User: The target is an acylphosphatase from Trypanosomatidae: MSVVSPENTTLKLRHIFVTGKVQGVFFRKYTQKTAREYGVTGWVRNTTDGRVEMVAEGTIEQIGFLERWCHSGSPRSSVTAVVADDIPQEEDRHVRRFTSFEIVS
The starting minibinder is: QKKLSERELIRLENRLLPIVMEALKKGEYGGVKELIKKLFKEFGADKETERRIFKEYYEEFKKSVKEELARR

Predicted structure:
Amino acid sequence: MSVVSPENTTLKLRHIFVTGKVQGVFFRKYTQKTAREYGVTGWVRNTTDGRVEMVAEGTIEQIGFLERWCHSGSPRSSVTAVVADDIPQEEDRHVRRFTSFEIVS
Amino acid sequence: QKKLSERELIRLENRLLPIVMEALKKGEYGGVKELIKKLFKEFGADKETERRIFKEYYEEFKKSVKEELARR
């Protein structure tokens, strides 16, 4: 039996806001594509104040790849800030709350 | 016509995204709808899949075009 760090298998929830030229540039579609490539589940949407908002579910490593990508963004975007916070959970989780990564309204 | 696998959907979207992005880059918006429909025929997707994917890409494309024109 191999020893695996709990953080390597523990599912986290991150709440992320992306600021800049990020709406009308397919940012959400590229976010969805990237999340699928890294095994991240959750959702992404445009906010009324011009930002992109998402909730990312995955391991620390999986979410880390998506969060780092957010600093580059889609080809026509210009990202000026990425603000991310853990969403508190009462216990370690190993079963996903989201089955996919979807664009929502 | 068939319900595409997840891998086939990813391949379809990897073909679709450049079509819409190139049209936006060049400012050449005509014919994008027909290019998307031609791609659906190539993959043989069922009507439900076509409607969903078309809505996701073409609606964002139309919004992007409106925003580009408003800036000019």
Where do they meet?

Expert: Binder helices 1 and 3 cover the target's Gly24–Phe26 loop, the following helix and nearby Arg76. Binder Leu17, Val20, Met21 and Leu24 gather around target Phe26, while binder glutamates pair with target Arg28, Lys29, Arg36 and Arg76. All structures and binding effects here are computed and would need experiments to confirm them.

User: Binder Glu60 packs against target Phe26 and pairs with Arg28. Characterise the binding outcome of p.Glu60Asp.

Expert: Greatly improved predicted binding, so this mutant becomes the working design. Asp60 keeps both contacts, adds target Gly24 and hydrogen-bonds to the Phe26 backbone. The shorter side chain probably positions its carboxylate to serve both loop and arginine.

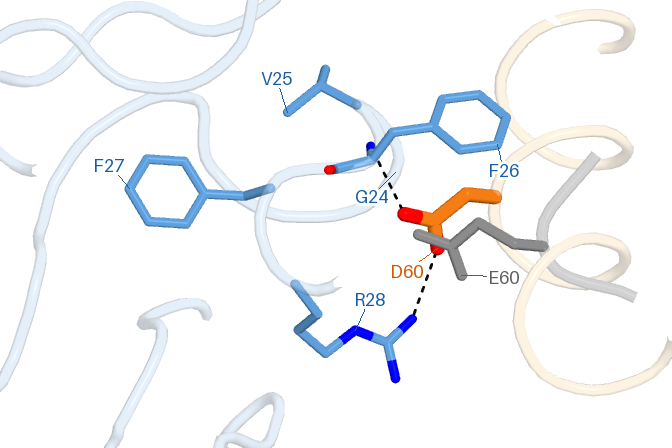
The p.Glu60Asp site with target Gly24 to Arg28, showing the old side chain in gray, the new in orange and the target in blue. Here and below, any dashes link polar atoms that lie close in one sampled model; some don't hold up in repeat predictions, and the text doesn't count them.

User: Binder Leu9 grazes target Arg36, Tyr57 contacts Phe26 and Lys29, Glu59 pairs with Arg28, and Arg71 lies near Lys21. Is the effect of p.Leu9Trp, p.Tyr57Glu, p.Glu59Ser and p.Arg71Trp positive, negative or null?

Expert: Strongly negative, by prediction. The binder docks differently, with Trp9 on target Gly24 and Glu57 pairing with Lys29. Losing the aromatic ring and the Arg28 salt bridge may both contribute.

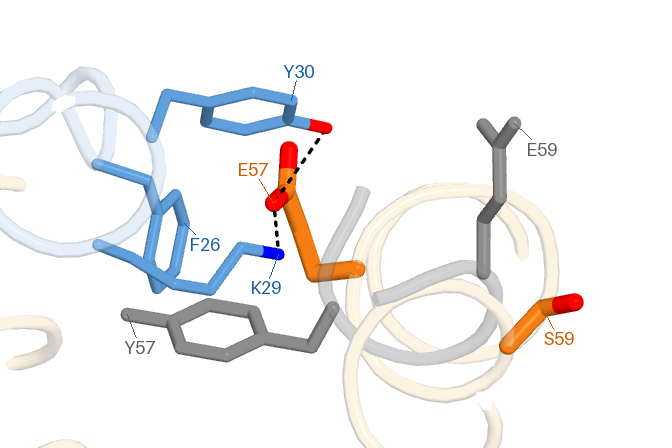
Mutations p.Tyr57Glu and p.Glu59Ser with target Phe26, Lys29 and Tyr30.

User: Binder Met21 rests on target Phe26 and Arg76. What happens if we go with p.Met21Asp?

Expert: Predicted binding gets much weaker. Asp21 only brushes those residues, Tyr30 and Pro75. In this setting, a short, charged group apparently cannot replace methionine's packing.

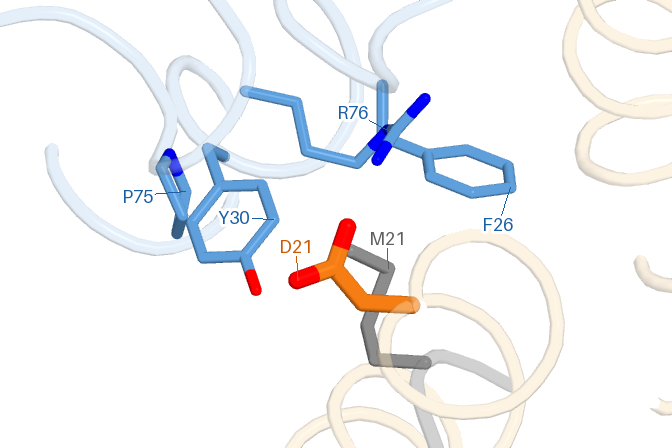
Mutation p.Met21Asp with target Phe26, Tyr30, Pro75 and Arg76.

User: Binder Val20 and Met21 touch target Phe26, Lys63 touches Gly24, and Glu22 has no steady partner. Characterise p.Val20Ala, p.Met21Asp, p.Glu22Tyr and p.Lys63Leu together.

Expert: Improved predicted binding, and this is now the working design. Ala20 and Leu63 retain their contacts, Asp21 meets target Pro75, and Tyr22 stays free. Binder Leu17 gains target Phe26 and Lys29, and Leu24 gains Val25. Helix 1 may seat better, but no single mutation can be credited, and Asp21 alone was unfavorable.

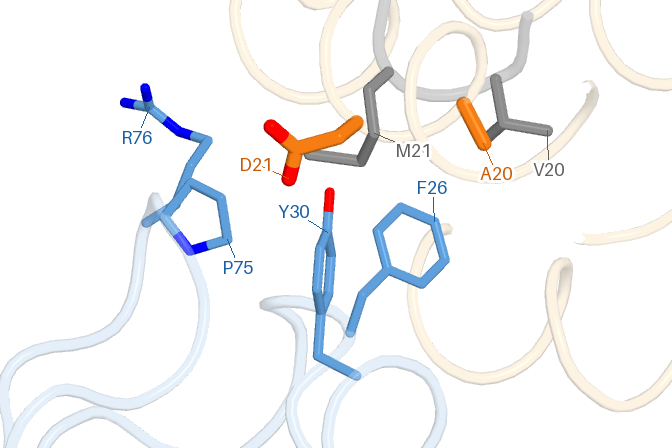
Mutations p.Met21Asp and p.Val20Ala with target Phe26, Tyr30, Pro75 and Arg76.

User: Binder Leu9 grazes target Arg36, Tyr57 contacts Phe26 and Lys29, Asp60 holds the loop and Arg28, and Leu63 touches Gly24. Are p.Leu9Ile, p.Tyr57Phe, p.Asp60Asn and p.Leu63Phe positive, negative or null?

Expert: Strongly negative in the prediction, with no reliable binding arrangement. Neutralising Asp60 is a plausible cause, though it is not isolated.

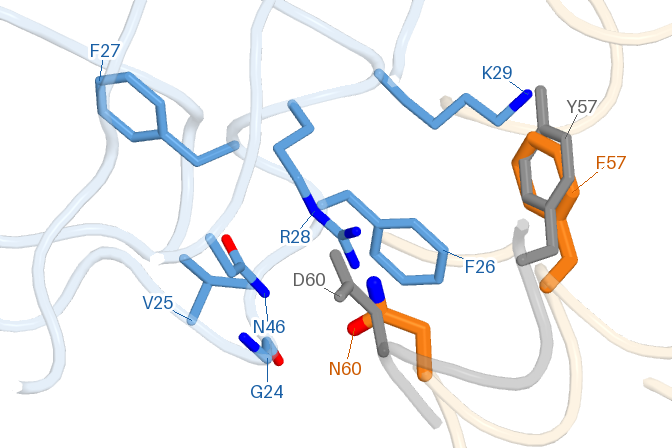
Mutations p.Asp60Asn and p.Tyr57Phe with target Gly24 to Lys29 and Asn46.

User: Binder Leu16 has no lasting target contact. What happens with p.Leu16Trp?

Expert: Expected binding gets much weaker. Trp16 reaches target Lys29, but binder Tyr57 loses that residue and Phe61 loses target Phe26. The bulky ring probably displaces useful packing.

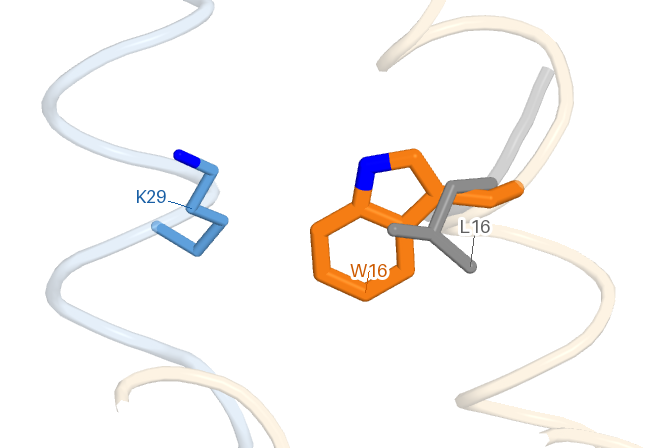
Mutation p.Leu16Trp with target Lys29.

User: Binder Tyr57 lies against target Phe26 and Lys29. Characterise p.Tyr57His.

Expert: Impaired predicted binding. His57 keeps only Lys29, and binder Leu17 loses both target residues. The smaller, more polar ring seems to fill this space less well.

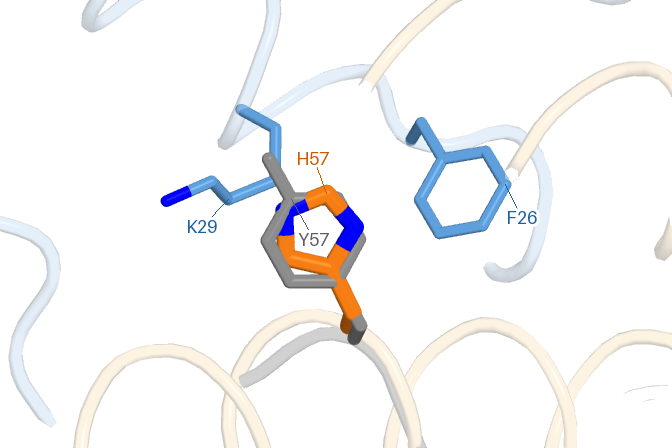
Mutation p.Tyr57His with target Phe26 and Lys29.

User: Binder Glu6 and Leu9 skim target Arg36, Lys25 rests on Arg76, and Ser64 skims Gly24. Which way do p.Glu6Ala, p.Leu9Ile, p.Lys25Asn and p.Ser64Glu move affinity?

Expert: Sharply down, by prediction. Yet Asn25 hydrogen-bonds to target Arg76, and Glu64 pairs with target Lys21. Ala6 loses only light contact, so the contacts do not explain the drop.

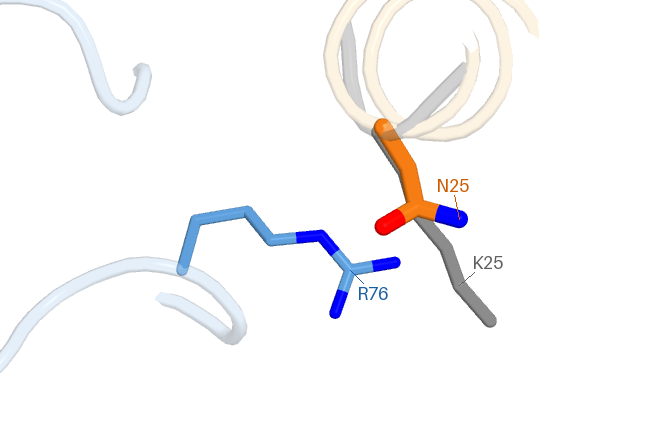
Mutation p.Lys25Asn with target Arg76.

User: Binder Leu24 touches target Val25, Phe26 and Arg76. What if we go with p.Leu24Phe?

Expert: Modelled binding weakens. Phe24 retains only Phe26, which binder Ala20 and Phe61 both lose. A rigid ring likely crowds its neighbours here.

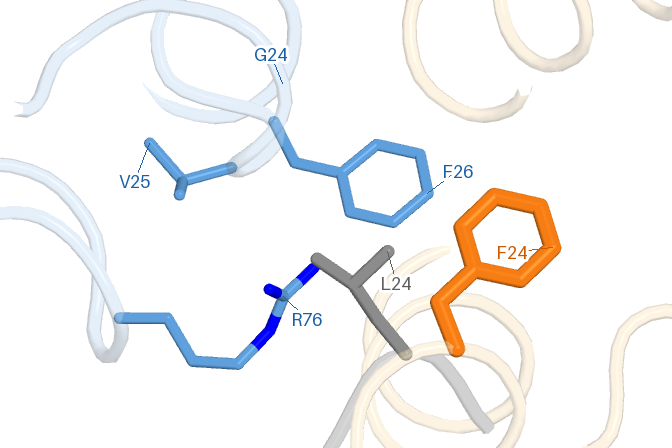
Mutation p.Leu24Phe with target Gly24, Val25, Phe26 and Arg76.

User: Binder Glu13 pairs with target Lys29 and Arg36, and Asp60 with Arg28. Leu17 and Phe61 pack against target Phe26. Characterise p.Glu13Arg, p.Leu17Arg, p.Asp60Val and p.Phe61Leu.

Expert: Severely impaired predicted binding, without a dependable docking position. Removing two acids and adding two arginines probably sets the binder against this positively charged surface.

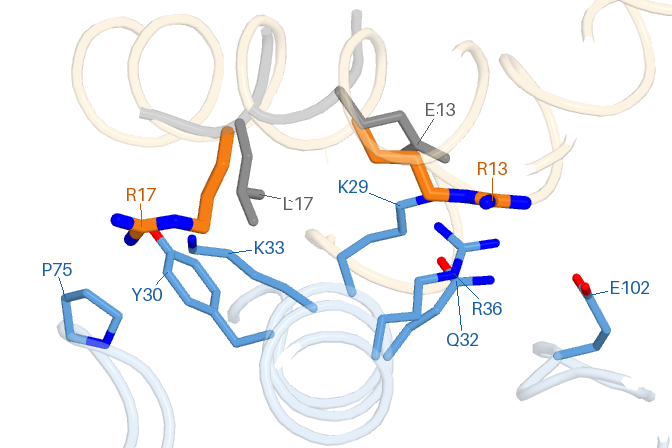
Mutations p.Leu17Arg and p.Glu13Arg with target Lys29, Tyr30, Lys33 and Arg36.

User: Binder Ala20 sits against target Phe26. Is p.Ala20Ile positive, negative or null?

Expert: Strongly negative, as computed. Ile20 still touches Phe26, but binder Leu17, Asp21 and Leu24 lose target Lys29, Pro75 and Val25, respectively. These contacts arrived with the mutant that introduced alanine, suggesting that a small residue lets the helix settle closer.

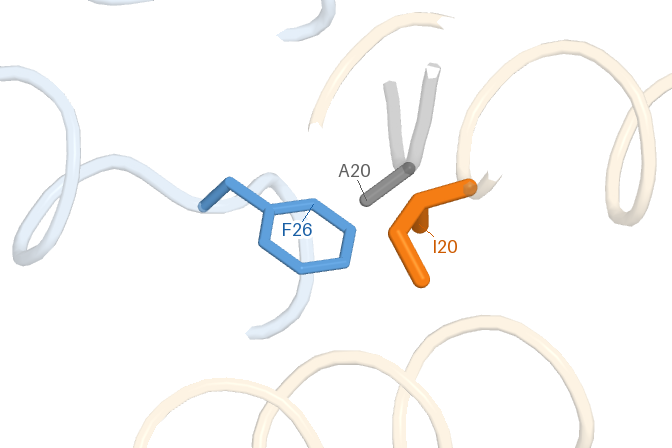
Mutation p.Ala20Ile with target Phe26.

User: Binder Asp21 touches target Pro75, Ile53 grazes Lys29, and Tyr57 and Asp60 both meet Phe26. What happens with p.Asp21Ile, p.Ile53Lys, p.Tyr57Ala and p.Asp60Gly?

Expert: Predicted binding gets much weaker, and the binder's placement is uncertain. Stripping side chains from positions 57 and 60 likely removes much of helix 3's grip.

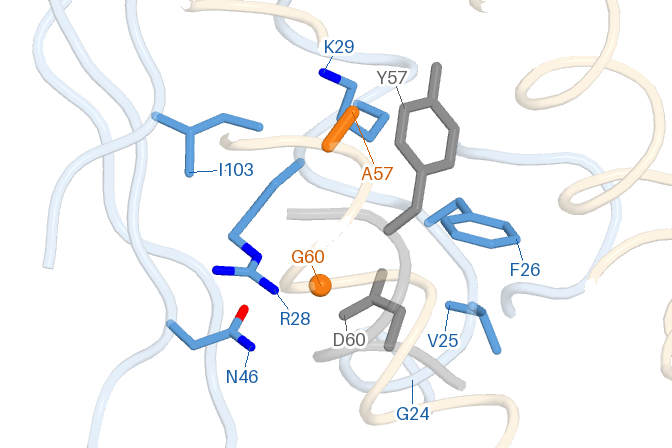
Mutations p.Asp60Gly and p.Tyr57Ala with target Gly24, Phe26, Arg28 and Lys29.

User: Binder Glu6 skims target Arg36, Leu17 and Ala20 contact Phe26, and Lys25 contacts Arg76. Characterise p.Glu6Asp, p.Leu17Ile, p.Ala20Pro and p.Lys25Arg.

Expert: Greatly impaired binding is predicted, with no trustworthy complex. Proline could distort helix 1 at the interface, though the other mutations may contribute.

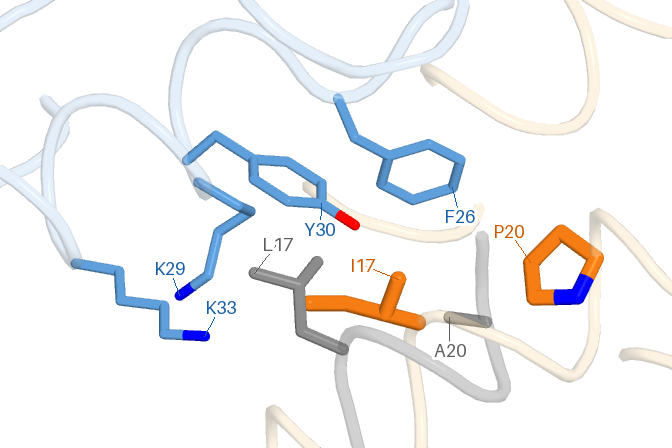
Mutations p.Leu17Ile and p.Ala20Pro with target Phe26, Lys29, Tyr30 and Lys33.

User: Binder Leu17 is well packed, while Glu6, Pro18 and Ser64 brush target Arg36, Tyr30 and Gly24, respectively. Are p.Glu6Trp, p.Leu17Lys, p.Pro18Ala and p.Ser64Tyr positive, negative or null?

Expert: Strongly negative by prediction, and no clear arrangement emerges. One suspect is Lys17, which would bring positive charge beside target Lys29 and Lys33.

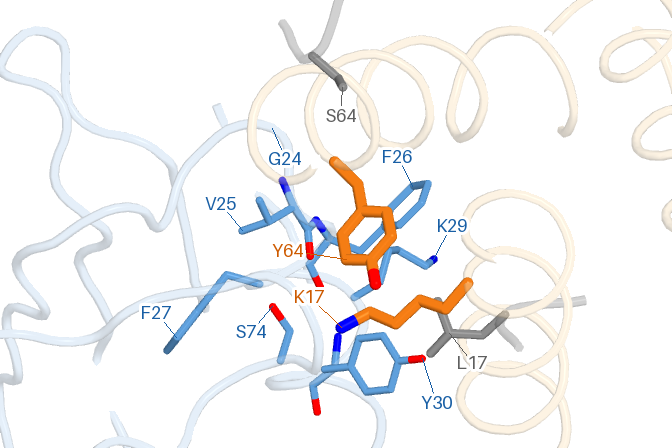
Mutations p.Leu17Lys and p.Ser64Tyr with target Gly24, Phe26, Lys29 and Tyr30.

User: Binder Tyr57 spans target Phe26 and Lys29. What happens with p.Tyr57Trp?

Expert: Computed binding gets much weaker. Trp57 keeps both contacts, but binder Leu17 loses them. Taken with the histidine mutant, this suggests that tyrosine's size and shape let both helices pack together on these residues.

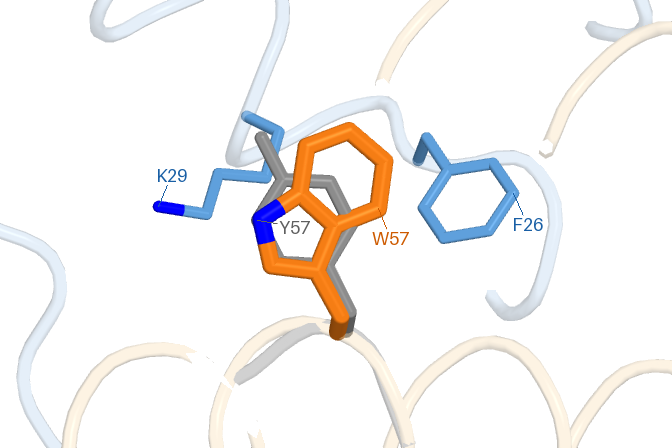
Mutation p.Tyr57Trp with target Phe26 and Lys29.

User: Binder Ala20, Tyr57 and Asp60 all touch target Phe26, and Ser64 grazes Gly24. Characterise p.Ala20Glu, p.Tyr57Trp, p.Asp60Asn and p.Ser64Gly.

Expert: Heavily impaired predicted binding. The binder shifts position: Glu20 pairs with target Lys29, Asn60 moves to Lys29 and Tyr30, and Trp57 hardly reaches Phe26. The new salt bridge apparently cannot replace the lost hold on the loop.

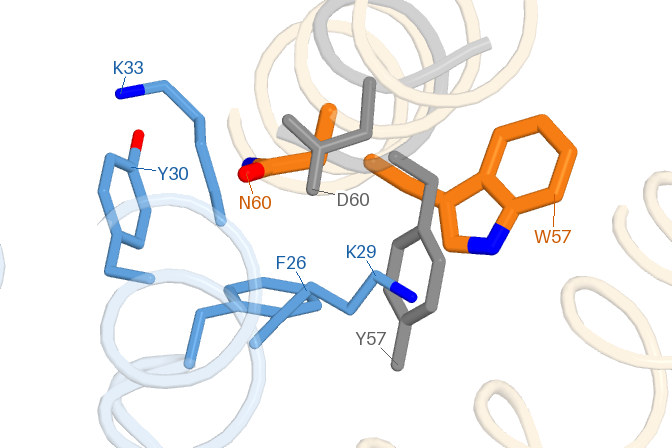
Mutations p.Asp60Asn and p.Tyr57Trp with target Phe26, Lys29, Tyr30 and Lys33.

User: Binder Asp60 bonds to the target's Phe26 backbone and Arg28. Is p.Asp60Pro positive, negative or null?

Expert: Strongly negative in the model, which yields no reliable placement. Proline can make neither bond and may also bend helix 3.

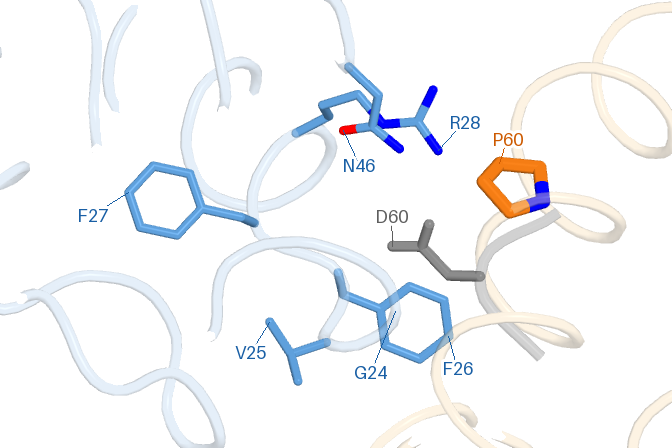
Mutation p.Asp60Pro with target Gly24 to Arg28 and Asn46.

User: Binder Leu17 nestles among target Phe26, Lys29, Tyr30 and Lys33. What happens with p.Leu17Arg alone?

Expert: Predicted binding gets much weaker, with no convincing complex. Arginine probably disrupts the nonpolar packing while repelling both lysines.

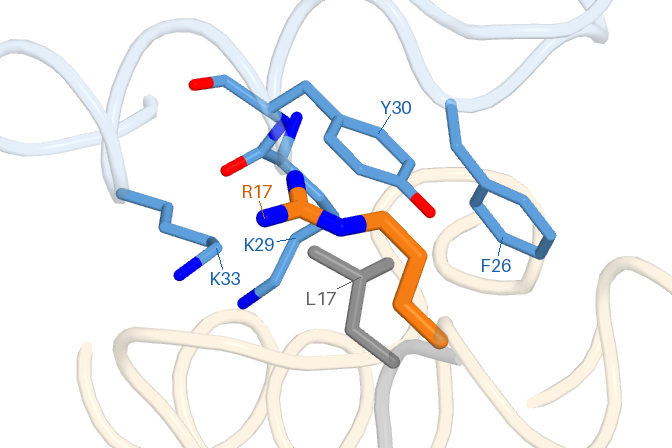
Mutation p.Leu17Arg with target Phe26, Lys29, Tyr30 and Lys33.

User: Which design comes out best overall?

Expert: The working design carrying p.Glu60Asp plus p.Val20Ala, p.Met21Asp, p.Glu22Tyr and p.Lys63Leu. It is predicted to bind far better than the start, through a confidently modelled interface.

Its sequence is: QKKLSERELIRLENRLLPIADYALKKGEYGGVKELIKKLFKEFGADKETERRIFKEYYEDFKLSVKEELARR

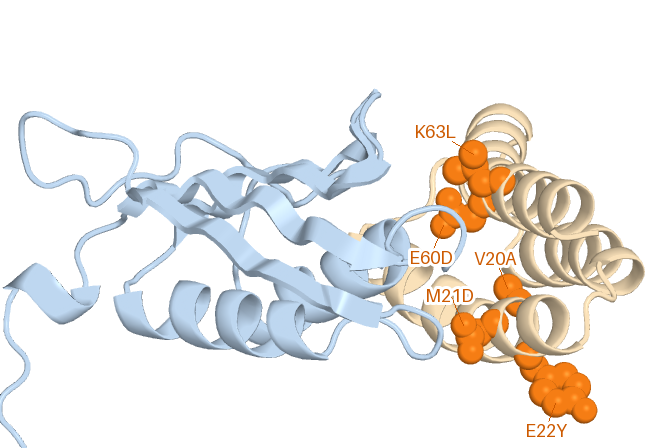
The whole final complex, with the target pale blue, the binder pale orange and side chains that differ from the start as orange spheres.

User: What does this target want from a binder?

Expert: The predictions favor a snug, mostly nonpolar cradle for target Phe26, bordered by acids. On the binder, that means leucines at 17 and 24, a small residue at 20 and tyrosine at 57, with Phe61 alongside. Aspartate at 60 has the clearest support, engaging both the target's loop backbone and Arg28. Binder Glu13, Glu56 and Glu59 complement target Lys29, Arg36 and Arg28, though none is mutated alone. Binder Asp21 is favored only with its accompanying mutations.

The predictions argue against positive charge at binder position 17, added bulk at 16, 20, 24 or 57, a smaller polar ring at 57, proline within the contacting helical stretches, and losing the carboxylate at 60. A new contact seems to help little when it disturbs the packing around target Phe26.